User: The target is a PIN domain-containing protein from the TACK group, possibly a single domain of it: MPSQMKRRFVDSNIFIYILLKDPRYGTACLRMLERIEKGEDEGVTSTLVVSQVIAHLARRGKDEAIKLFIDYIQEAGIAVMETTFLDFVEAVAEMNRLNLSCSMWDDLVLACQMRRGKVQEIYTNDRDFEKIGWVKPIFP

The starting binder is a nanobody: QVQLVESGGGLVRTGGSLRLSCAASGSIIRNNRVKWYRQAPGLQREWIATIFQSGGVFYASSVEGRFTGSRENEETVYLYLNNLEPEDTAVYYCEVLRREAGRSYWGQGTQVTVSS

Folding the sequences together gives this model.
């Protein structure tokens, strides 16, 4: 039996590429989620990611995709961390300490959640995570 | 032991329709999402649809608009294949993943053949 599964945080763009059927990344993202579904990885995401996905789909009028996304989150066995106010406080502090662009505030909140949850690896297509030293991005 | 059974395949002409079913005794269908795949000779298995416990269905682009998935009851789901084309010819499989066991369960498949 495997001794320990790797814990992988799942960023919003992974879900979005699948739900919008992106021809470049959709299949690779689906395979990442299949690893979590099969128990090869332990999947983690957060309420901030859920909000980001829903907002993205809502701006595009994709009501059916929103419903399917919620169904998936409820059924897939992905752990959903609550995003707290302190995660935002810590993210702003890290933004200043690392001298990073404020455009990365979302990434920094997720990275702080990952650190709090002791998750080092993130499934994402956002290369800005390479600038955050305690996070290892895994690209589709 | 969990056993999934696909049925409803057959020979149809281009433009025809079929209804596939995936059944298992007990709560396996009720408690899990069901995925449909197909495999044409010499090709890799292709995911085509996922039927969630809620009854929502997510389709692959290759079948969207032509295929419809639904839940019939606690032990059976359907996949309606409409406007069939020769490239839809394949063995169709259903899969249920039991996360607790870390295992996928598959049926033996049902053959769909679409003639011109």
């Amino acid at each position: 039996m495997p001794s320990q599964m790797k814990r992988r945080f799942v960023d919003s763009n992974i879900f979005i590429y699948i739900l919008l059927k992106d021809p470049r990344y959709g299949t690779a993202c689906l395979r990442m989620l299949e690893r979590i579904e099969k128990g090869e990885d332990e999947g983690v995401t957060s309420t901030l990611v859920v909000s980001q996905v829903i907002a993205h789909l809502a701006r595009r009028g994709k009501d059916e995709a929103i419903k399917l996304f919620i169904d998936y989150i409820q059924e897939a066995g992905i752990a959903v961390m609550e995003t707290t106010f302190l995660d935002f406080v810590e993210a702003v502090a890290e933004m200043n300490r690392l001298n990073l662009s404020c455009s990365m505030w979302d990434d920094l909140v997720l990275a702080c959640q990952m650190r709090r949850g002791k998750v080092q690896e993130i499934y994402t297509n956002d290369r800005d995570f390479e600038k955050i030293g305690w996070v290892k991005p895994i690209f589709p | 032991q969990v056993q999934l059974v696909e049925s409803g395949g057959g020979l149809v002409r281009t433009g025809g329709s079929l209804r596939l079913s995936c059944a298992a005794s007990g709560s396996i269908i009720r408690n899990n999402r069901v995925k449909w795949y197909r495999q044409a000779p010499g090709l890799q298995r292709e995911w085509i649809a996922t039927i969630f416990q809620s009854g929502g269905v997510f389709y692959a682009s290759s079948v969207e608009g032509r295929f419809t998935g639904s839940r019939e009851n606690e032990e059976t789901v359907y996949l309606y294949l409409n406007n069939l084309e020769p490239e839809d010819t394949a063995v169709y499989y259903c899969e249920v993943l039991r996360r607790e066991a870390g295992r996928s369960y598959w049926g033996q498949g049902t053959q769909v053949t679409v003639s011109s």

Where do they meet?

Reply: Mostly on the target's helices. Numbering each chain sequentially, binder Phe52 and Phe58 in CDR2 cover a largely hydrophobic patch that includes target Ile18, Leu19, Leu68 and Tyr72. Target Glu37, Asp71 and Glu75 supply acidic partners nearby. All structures and binding effects here are model predictions, so experiments could show something different.

User: The first step edits the binder with p.Phe52Asp, p.Gly56Gln and p.Gly102Ile. What happens?

Reply: It ranks far lower than the start, with no reliable placement on the target. Binder Phe52 lies against target Leu68, Asp71, Tyr72 and Glu75, so aspartate would trade a hydrophobic ring for a negative charge among acids. That is a plausible cause, though the CDR2 and CDR3 glycine edits may contribute.

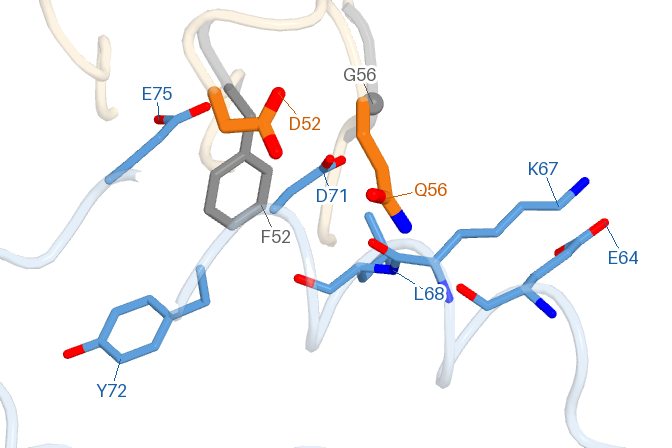
Edits p.Phe52Asp and p.Gly56Gln are overlaid on the earlier pose near target Leu68, Asp71, Tyr72 and Glu75, with old side chains gray, new ones orange and target residues blue. Dashes in these pictures mark polar contacts in a single prediction; the text goes by what most predictions agree on, which may be fewer bonds.

User: What about p.Arg33Lys, p.Phe52Gly and p.Arg99Lys?

Reply: Computed binding goes down sharply, and the pose becomes uncertain. In the start, binder Arg33 in CDR1 forms a salt bridge with target Glu37, and both arginines hydrogen-bond to the target's Glu75 backbone. Lysines keep the charge, but glycine removes the whole Phe52 side chain, possibly leaving a gap.

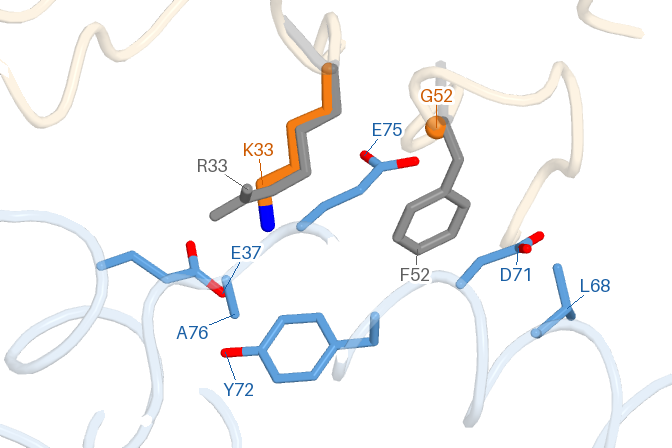
Edits p.Arg33Lys and p.Phe52Gly are overlaid on the earlier pose beside target Glu37, Tyr72 and Glu75.

User: And p.Val57Asn alone, in CDR2?

Reply: It is expected to hurt. Both valine and asparagine only graze target Leu68, so the contacts don't explain the drop.

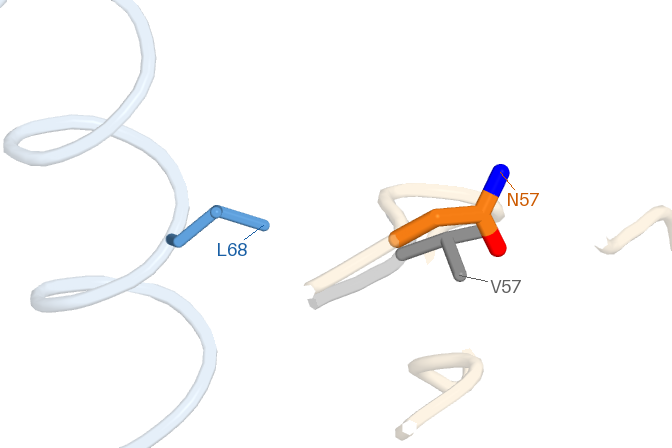
Edit p.Val57Asn is shown with target Leu68.

User: How do p.Arg33Tyr, p.Phe52Trp and p.Leu97Met fare?

Reply: They are predicted to be tolerated, ranking about level with the start, which remains the current lead. Binder Tyr33 rests on target Glu75 and gives up the Glu37 salt bridge. Binder Trp52 exchanges target Leu68 for Ala76, while Met97 in CDR3 shifts from target Glu37 to Lys38. Gains and losses may cancel.

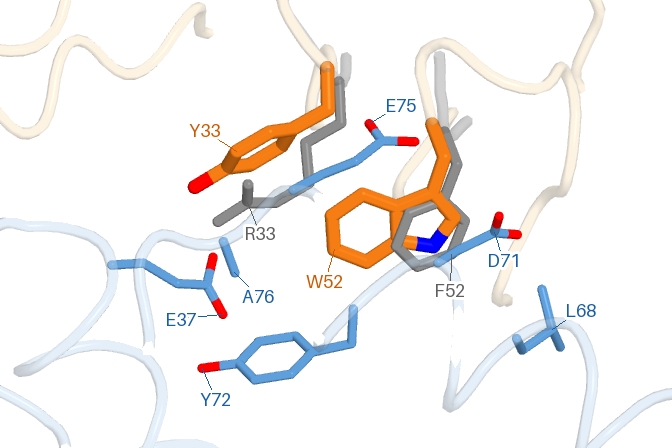
Edits p.Phe52Trp and p.Arg33Tyr appear among target Glu37, Tyr72, Glu75 and Ala76.

User: Suppose p.Phe52Trp comes with p.Gln53Asp and p.Arg99Lys?

Reply: That combination underperforms badly in silico and has no dependable binding geometry. Binder Gln53 touches target Glu75 and hydrogen-bonds to it through its own backbone. Since tryptophan is tolerated in the previous combination, repulsion between the new aspartate and Glu75 is a reasonable suspect, though untested alone.

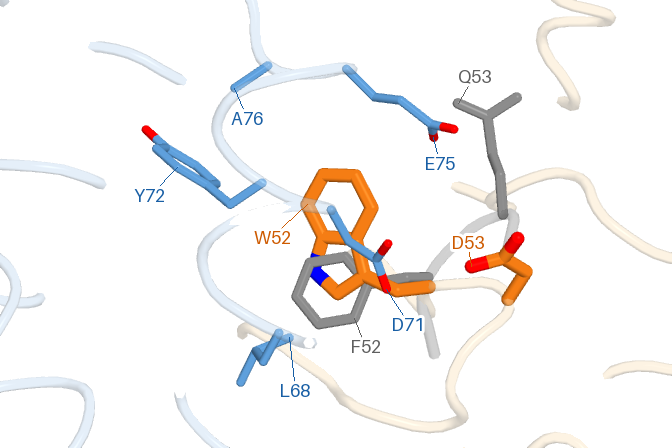
Edits p.Phe52Trp and p.Gln53Asp are shown with target Asp71, Tyr72 and Glu75.

User: What comes of p.Phe52Leu, p.Leu97Phe and p.Arg99Lys?

Reply: This design ranks higher and becomes the current lead, carrying all three edits forward. Binder Leu52 keeps target Asp71, Tyr72 and Glu75 but leaves Leu68. Binder Phe97 spans target Glu37 and Lys38, where leucine reaches only Glu37, and Lys99 makes no lasting contact.

Elsewhere, binder Ser54 settles against target Asp71 and adds a backbone hydrogen bond to Glu75, while binder Phe58 trades target Lys21 for Tyr72. CDR2 may be seated better, but no single edit can take the credit.

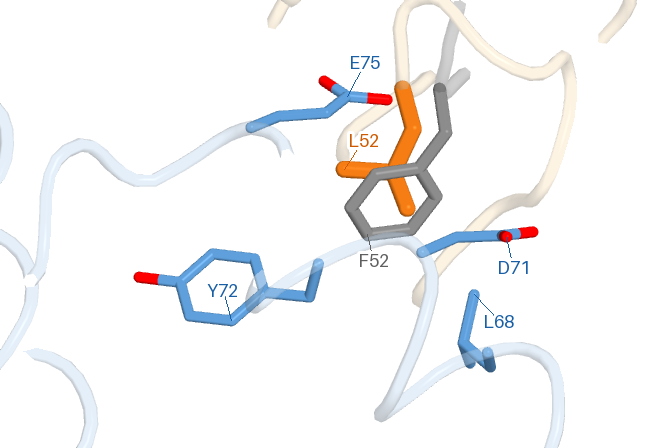
Edit p.Phe52Leu is shown against target Leu68, Asp71, Tyr72 and Glu75.

User: From that lead, what do p.Phe58Met, p.Glu95Gln and p.Phe97Arg do?

Reply: They are predicted to be very damaging. Binder Met58 keeps target Leu68 and Tyr72 but loses Ile18 and Leu19. In CDR3, neutral Gln95 loses glutamate's salt bridge to target Lys38. Binder Arg97 gains hydrogen bonds to the backbone of target Glu37 and Lys38, yet also puts positive charge beside that lysine, which may add to the cost.

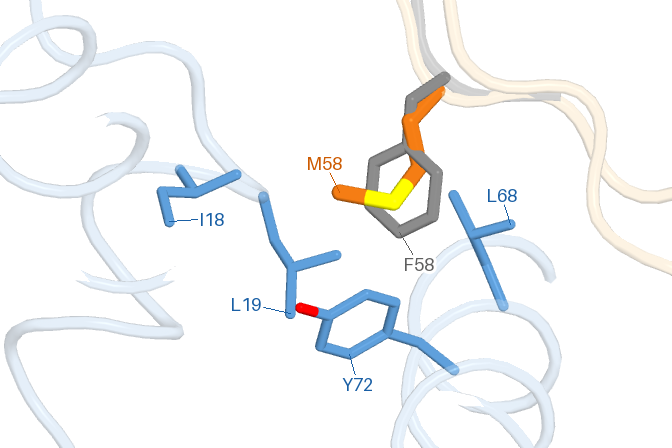
Edit p.Phe58Met is shown with target Ile18, Leu19, Leu68 and Tyr72.

User: How about p.Ser54Asp, p.Tyr59Phe and p.Ser104Val?

Reply: The variant ranks far lower, and its position on the target is unresolved. Binder Ser54 hydrogen-bonds with target Asp71 and Glu75, so aspartate there would probably be repelled. The other edits look milder, since binder Tyr59 bonds to target Lys21 through its backbone and binder Ser104 only brushes target Lys38.

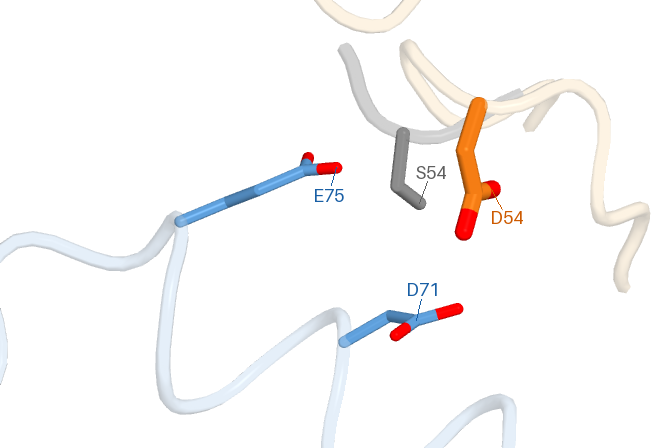
Edit p.Ser54Asp appears beside target Asp71 and Glu75.

User: And p.Ser54Asn with p.Phe58Pro and p.Tyr59Arg?

Reply: Computed binding goes down steeply, with no trustworthy pose to inspect. Proline would remove the binder's ring from the hydrophobic patch and could distort the strand, while arginine would bring positive charge near target Lys21. Their effects can't be separated from the asparagine's.

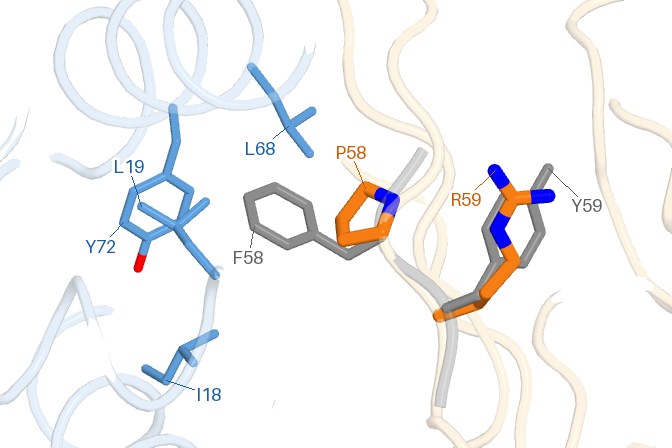
Edits p.Phe58Pro and p.Tyr59Arg are overlaid on the earlier pose near target Ile18, Leu19, Leu68 and Tyr72.

User: What does p.Ser54Asn do by itself?

Reply: It underperforms the current lead in silico, though less severely than the triple edit. Asparagine still touches and hydrogen-bonds to target Asp71, but the binder's backbone bond to target Glu75 disappears. Serine's small size may let the loop reach both acids.

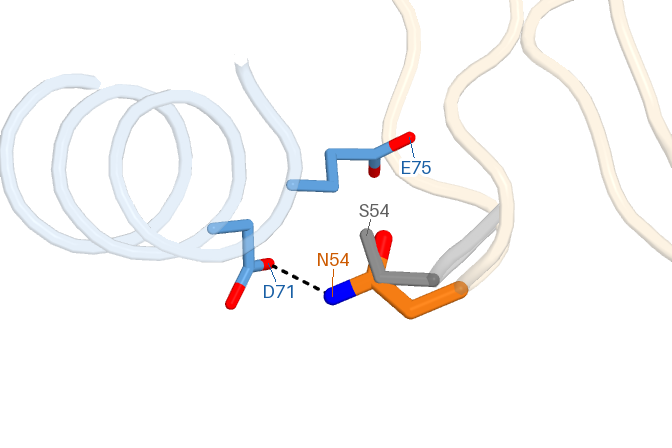
Edit p.Ser54Asn is shown with target Asp71 and Glu75.

User: What about p.Phe58Ser?

Reply: That edit is expected to hurt. The binder's phenylalanine covers target Ile18, Leu19, Leu68 and Tyr72, whereas serine scarcely reaches Leu68. A small polar side chain probably leaves this greasy surface exposed.

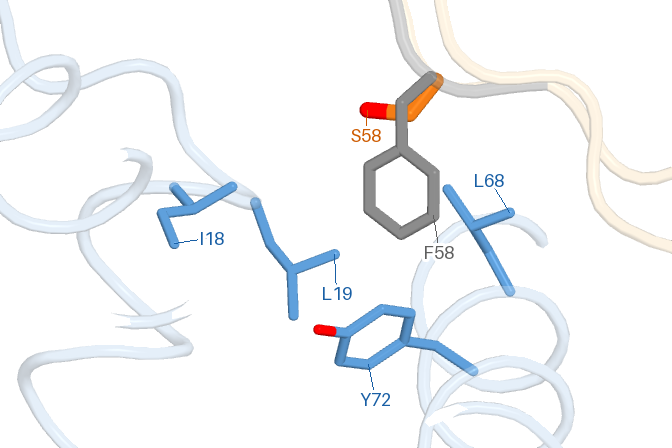
Edit p.Phe58Ser faces target Ile18, Leu19, Leu68 and Tyr72.

User: And p.Phe58Ile?

Reply: Computed binding is essentially unchanged, so the current lead stays. Isoleucine keeps only target Leu68, but sits firmly against it. This suggests that hydrophobic contact matters more here than an aromatic ring or broad coverage.

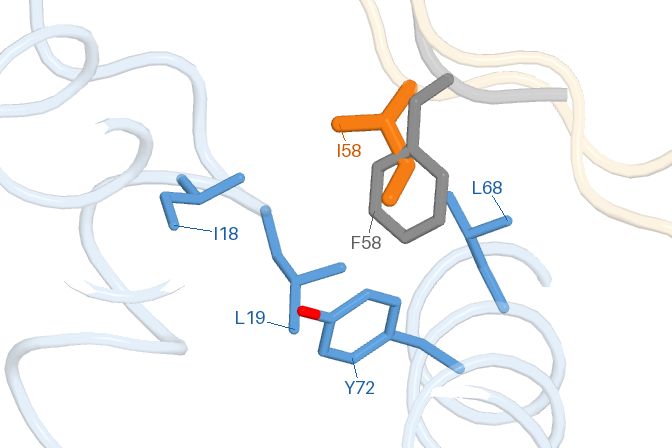
Edit p.Phe58Ile is shown with target Ile18, Leu19, Leu68 and Tyr72.

User: How does p.Gly56Arg fare?

Reply: It is predicted to be severely damaging, leaving no convincing docked arrangement. Binder Gly56 lies just within reach of target Leu68. Arginine may not fit there, or the CDR2 turn may need glycine's backbone flexibility. Either could also apply to the glutamine in the first step.

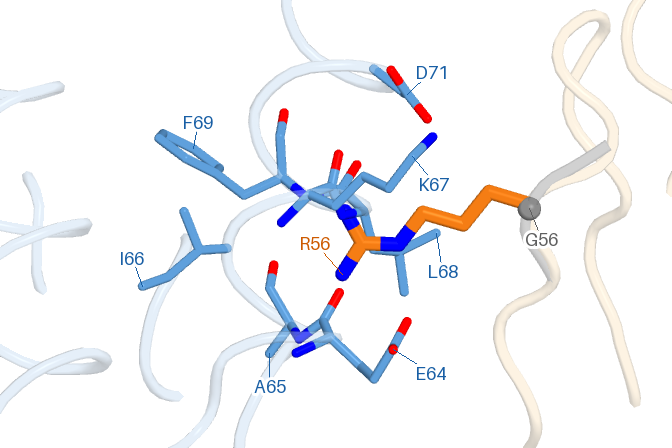
Edit p.Gly56Arg is overlaid on the earlier pose near target Lys67, Leu68 and Asp71.

User: What happens with p.Phe58Leu?

Reply: It outperforms the current lead in silico and replaces it. Leucine gives up target Leu19 but holds Ile18, Leu68 and Tyr72, a wider reach than isoleucine's. Binder Tyr59 now leans on target Lys21, and framework Ser61 on target Pro23. The smaller hydrophobic side chain may let this stretch sit closer to the target's loop.

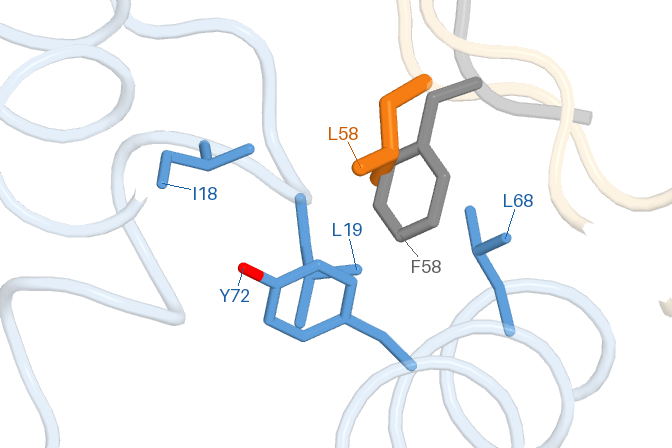
Edit p.Phe58Leu appears among target Ile18, Leu19, Leu68 and Tyr72.

User: With Leu58 in place, what does p.Phe97His do?

Reply: It ranks lower. Histidine contacts target Lys38 as phenylalanine does, but binder Glu95 loses its salt bridge to that lysine. The smaller, more polar ring may support the lysine less well.

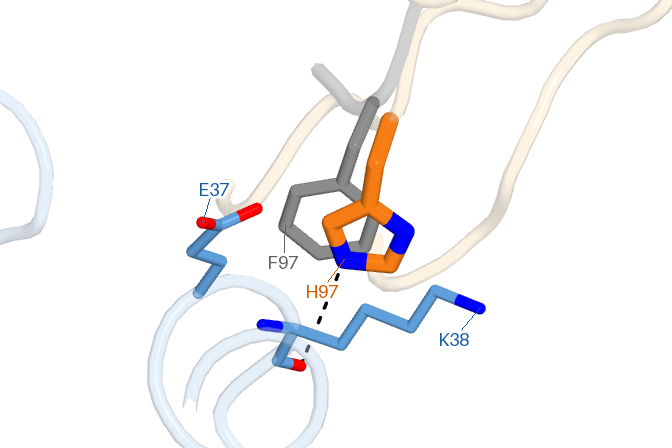
Edit p.Phe97His is shown beside target Glu37 and Lys38.

User: And p.Arg33Met?

Reply: This edit is predicted to be advantageous and joins the current lead. The binder gives up arginine's salt bridge with target Glu37 and its hydrogen bond to the Glu75 backbone. Methionine instead nestles against target Tyr72, Glu75 and Ala76, and binder Ser54 gains a hydrogen bond to Glu75. Close nonpolar packing seems to outweigh the charge pair, perhaps because binder Lys35 also pairs with Glu37.

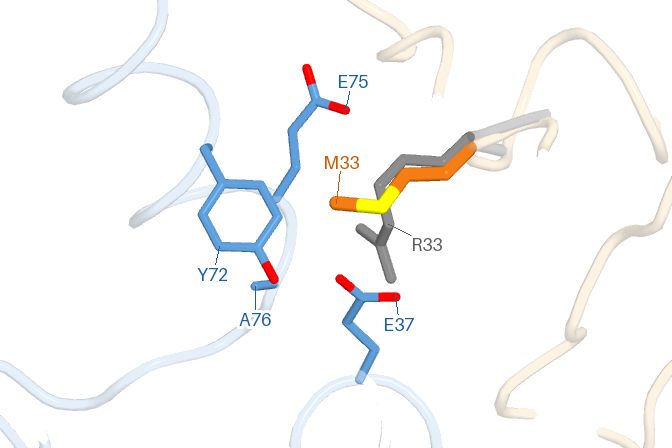
Edit p.Arg33Met is shown with target Glu37, Tyr72, Glu75 and Ala76.

User: What about restoring the starting residue with p.Phe97Leu?

Reply: The reversal ranks far lower. Both side chains touch target Glu37 and Lys38, so local contacts don't explain it. Farther away, binder Leu58 loses target Ile18 and Tyr72. Binder Tyr59 swaps packing against target Lys21 for a backbone hydrogen bond, and binder Glu64 forms a salt bridge with that lysine. The ring may help set the angle of the whole binder.

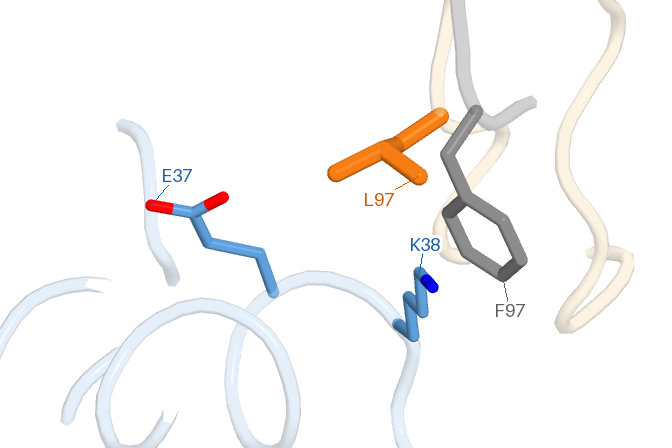
Edit p.Phe97Leu is shown with target Glu37 and Lys38.

User: Which design comes out best overall?

Reply: The one carrying p.Arg33Met, p.Phe52Leu, p.Phe58Leu, p.Leu97Phe and p.Arg99Lys. It ranks far higher than the start and has a confidently predicted interface: QVQLVESGGGLVRTGGSLRLSCAASGSIIRNNMVKWYRQAPGLQREWIATILQSGGVLYASSVEGRFTGSRENEETVYLYLNNLEPEDTAVYYCEVFRKEAGRSYWGQGTQVTVSS

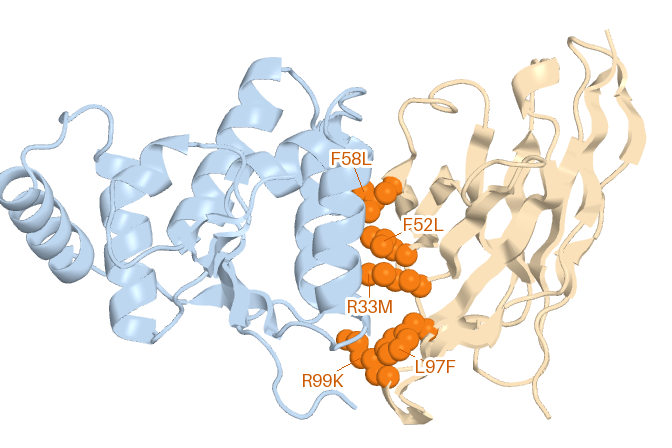
The final complex shows the target in pale blue, the binder in pale orange and the side chains that differ from the start as orange spheres.

User: So what does this target want from a binder?

Reply: The predictions favor medium-sized hydrophobic side chains at binder positions 33, 52 and 58. Methionine and the two leucines gather around target Tyr72, extending to Ile18, Leu68 and Ala76, although Leu52 is never tested alone. They also favor phenylalanine at binder 97 against target Glu37 and Lys38, a small serine at 54 bonding to target Asp71 and Glu75, and glycine and valine kept at 56 and 57.

Around that core, the best model pairs binder Lys35 with target Glu34 and Glu37, and binder Glu95 with target Lys38, while framework Trp47 rests on target Leu30.

The predictions disfavor serine at binder 58, asparagine at 54 or 57, arginine at 56, and histidine or leucine at 97. Acidic residues at binder 52 to 54, facing target Asp71 and Glu75, also look worth avoiding, though that evidence comes only from combined edits.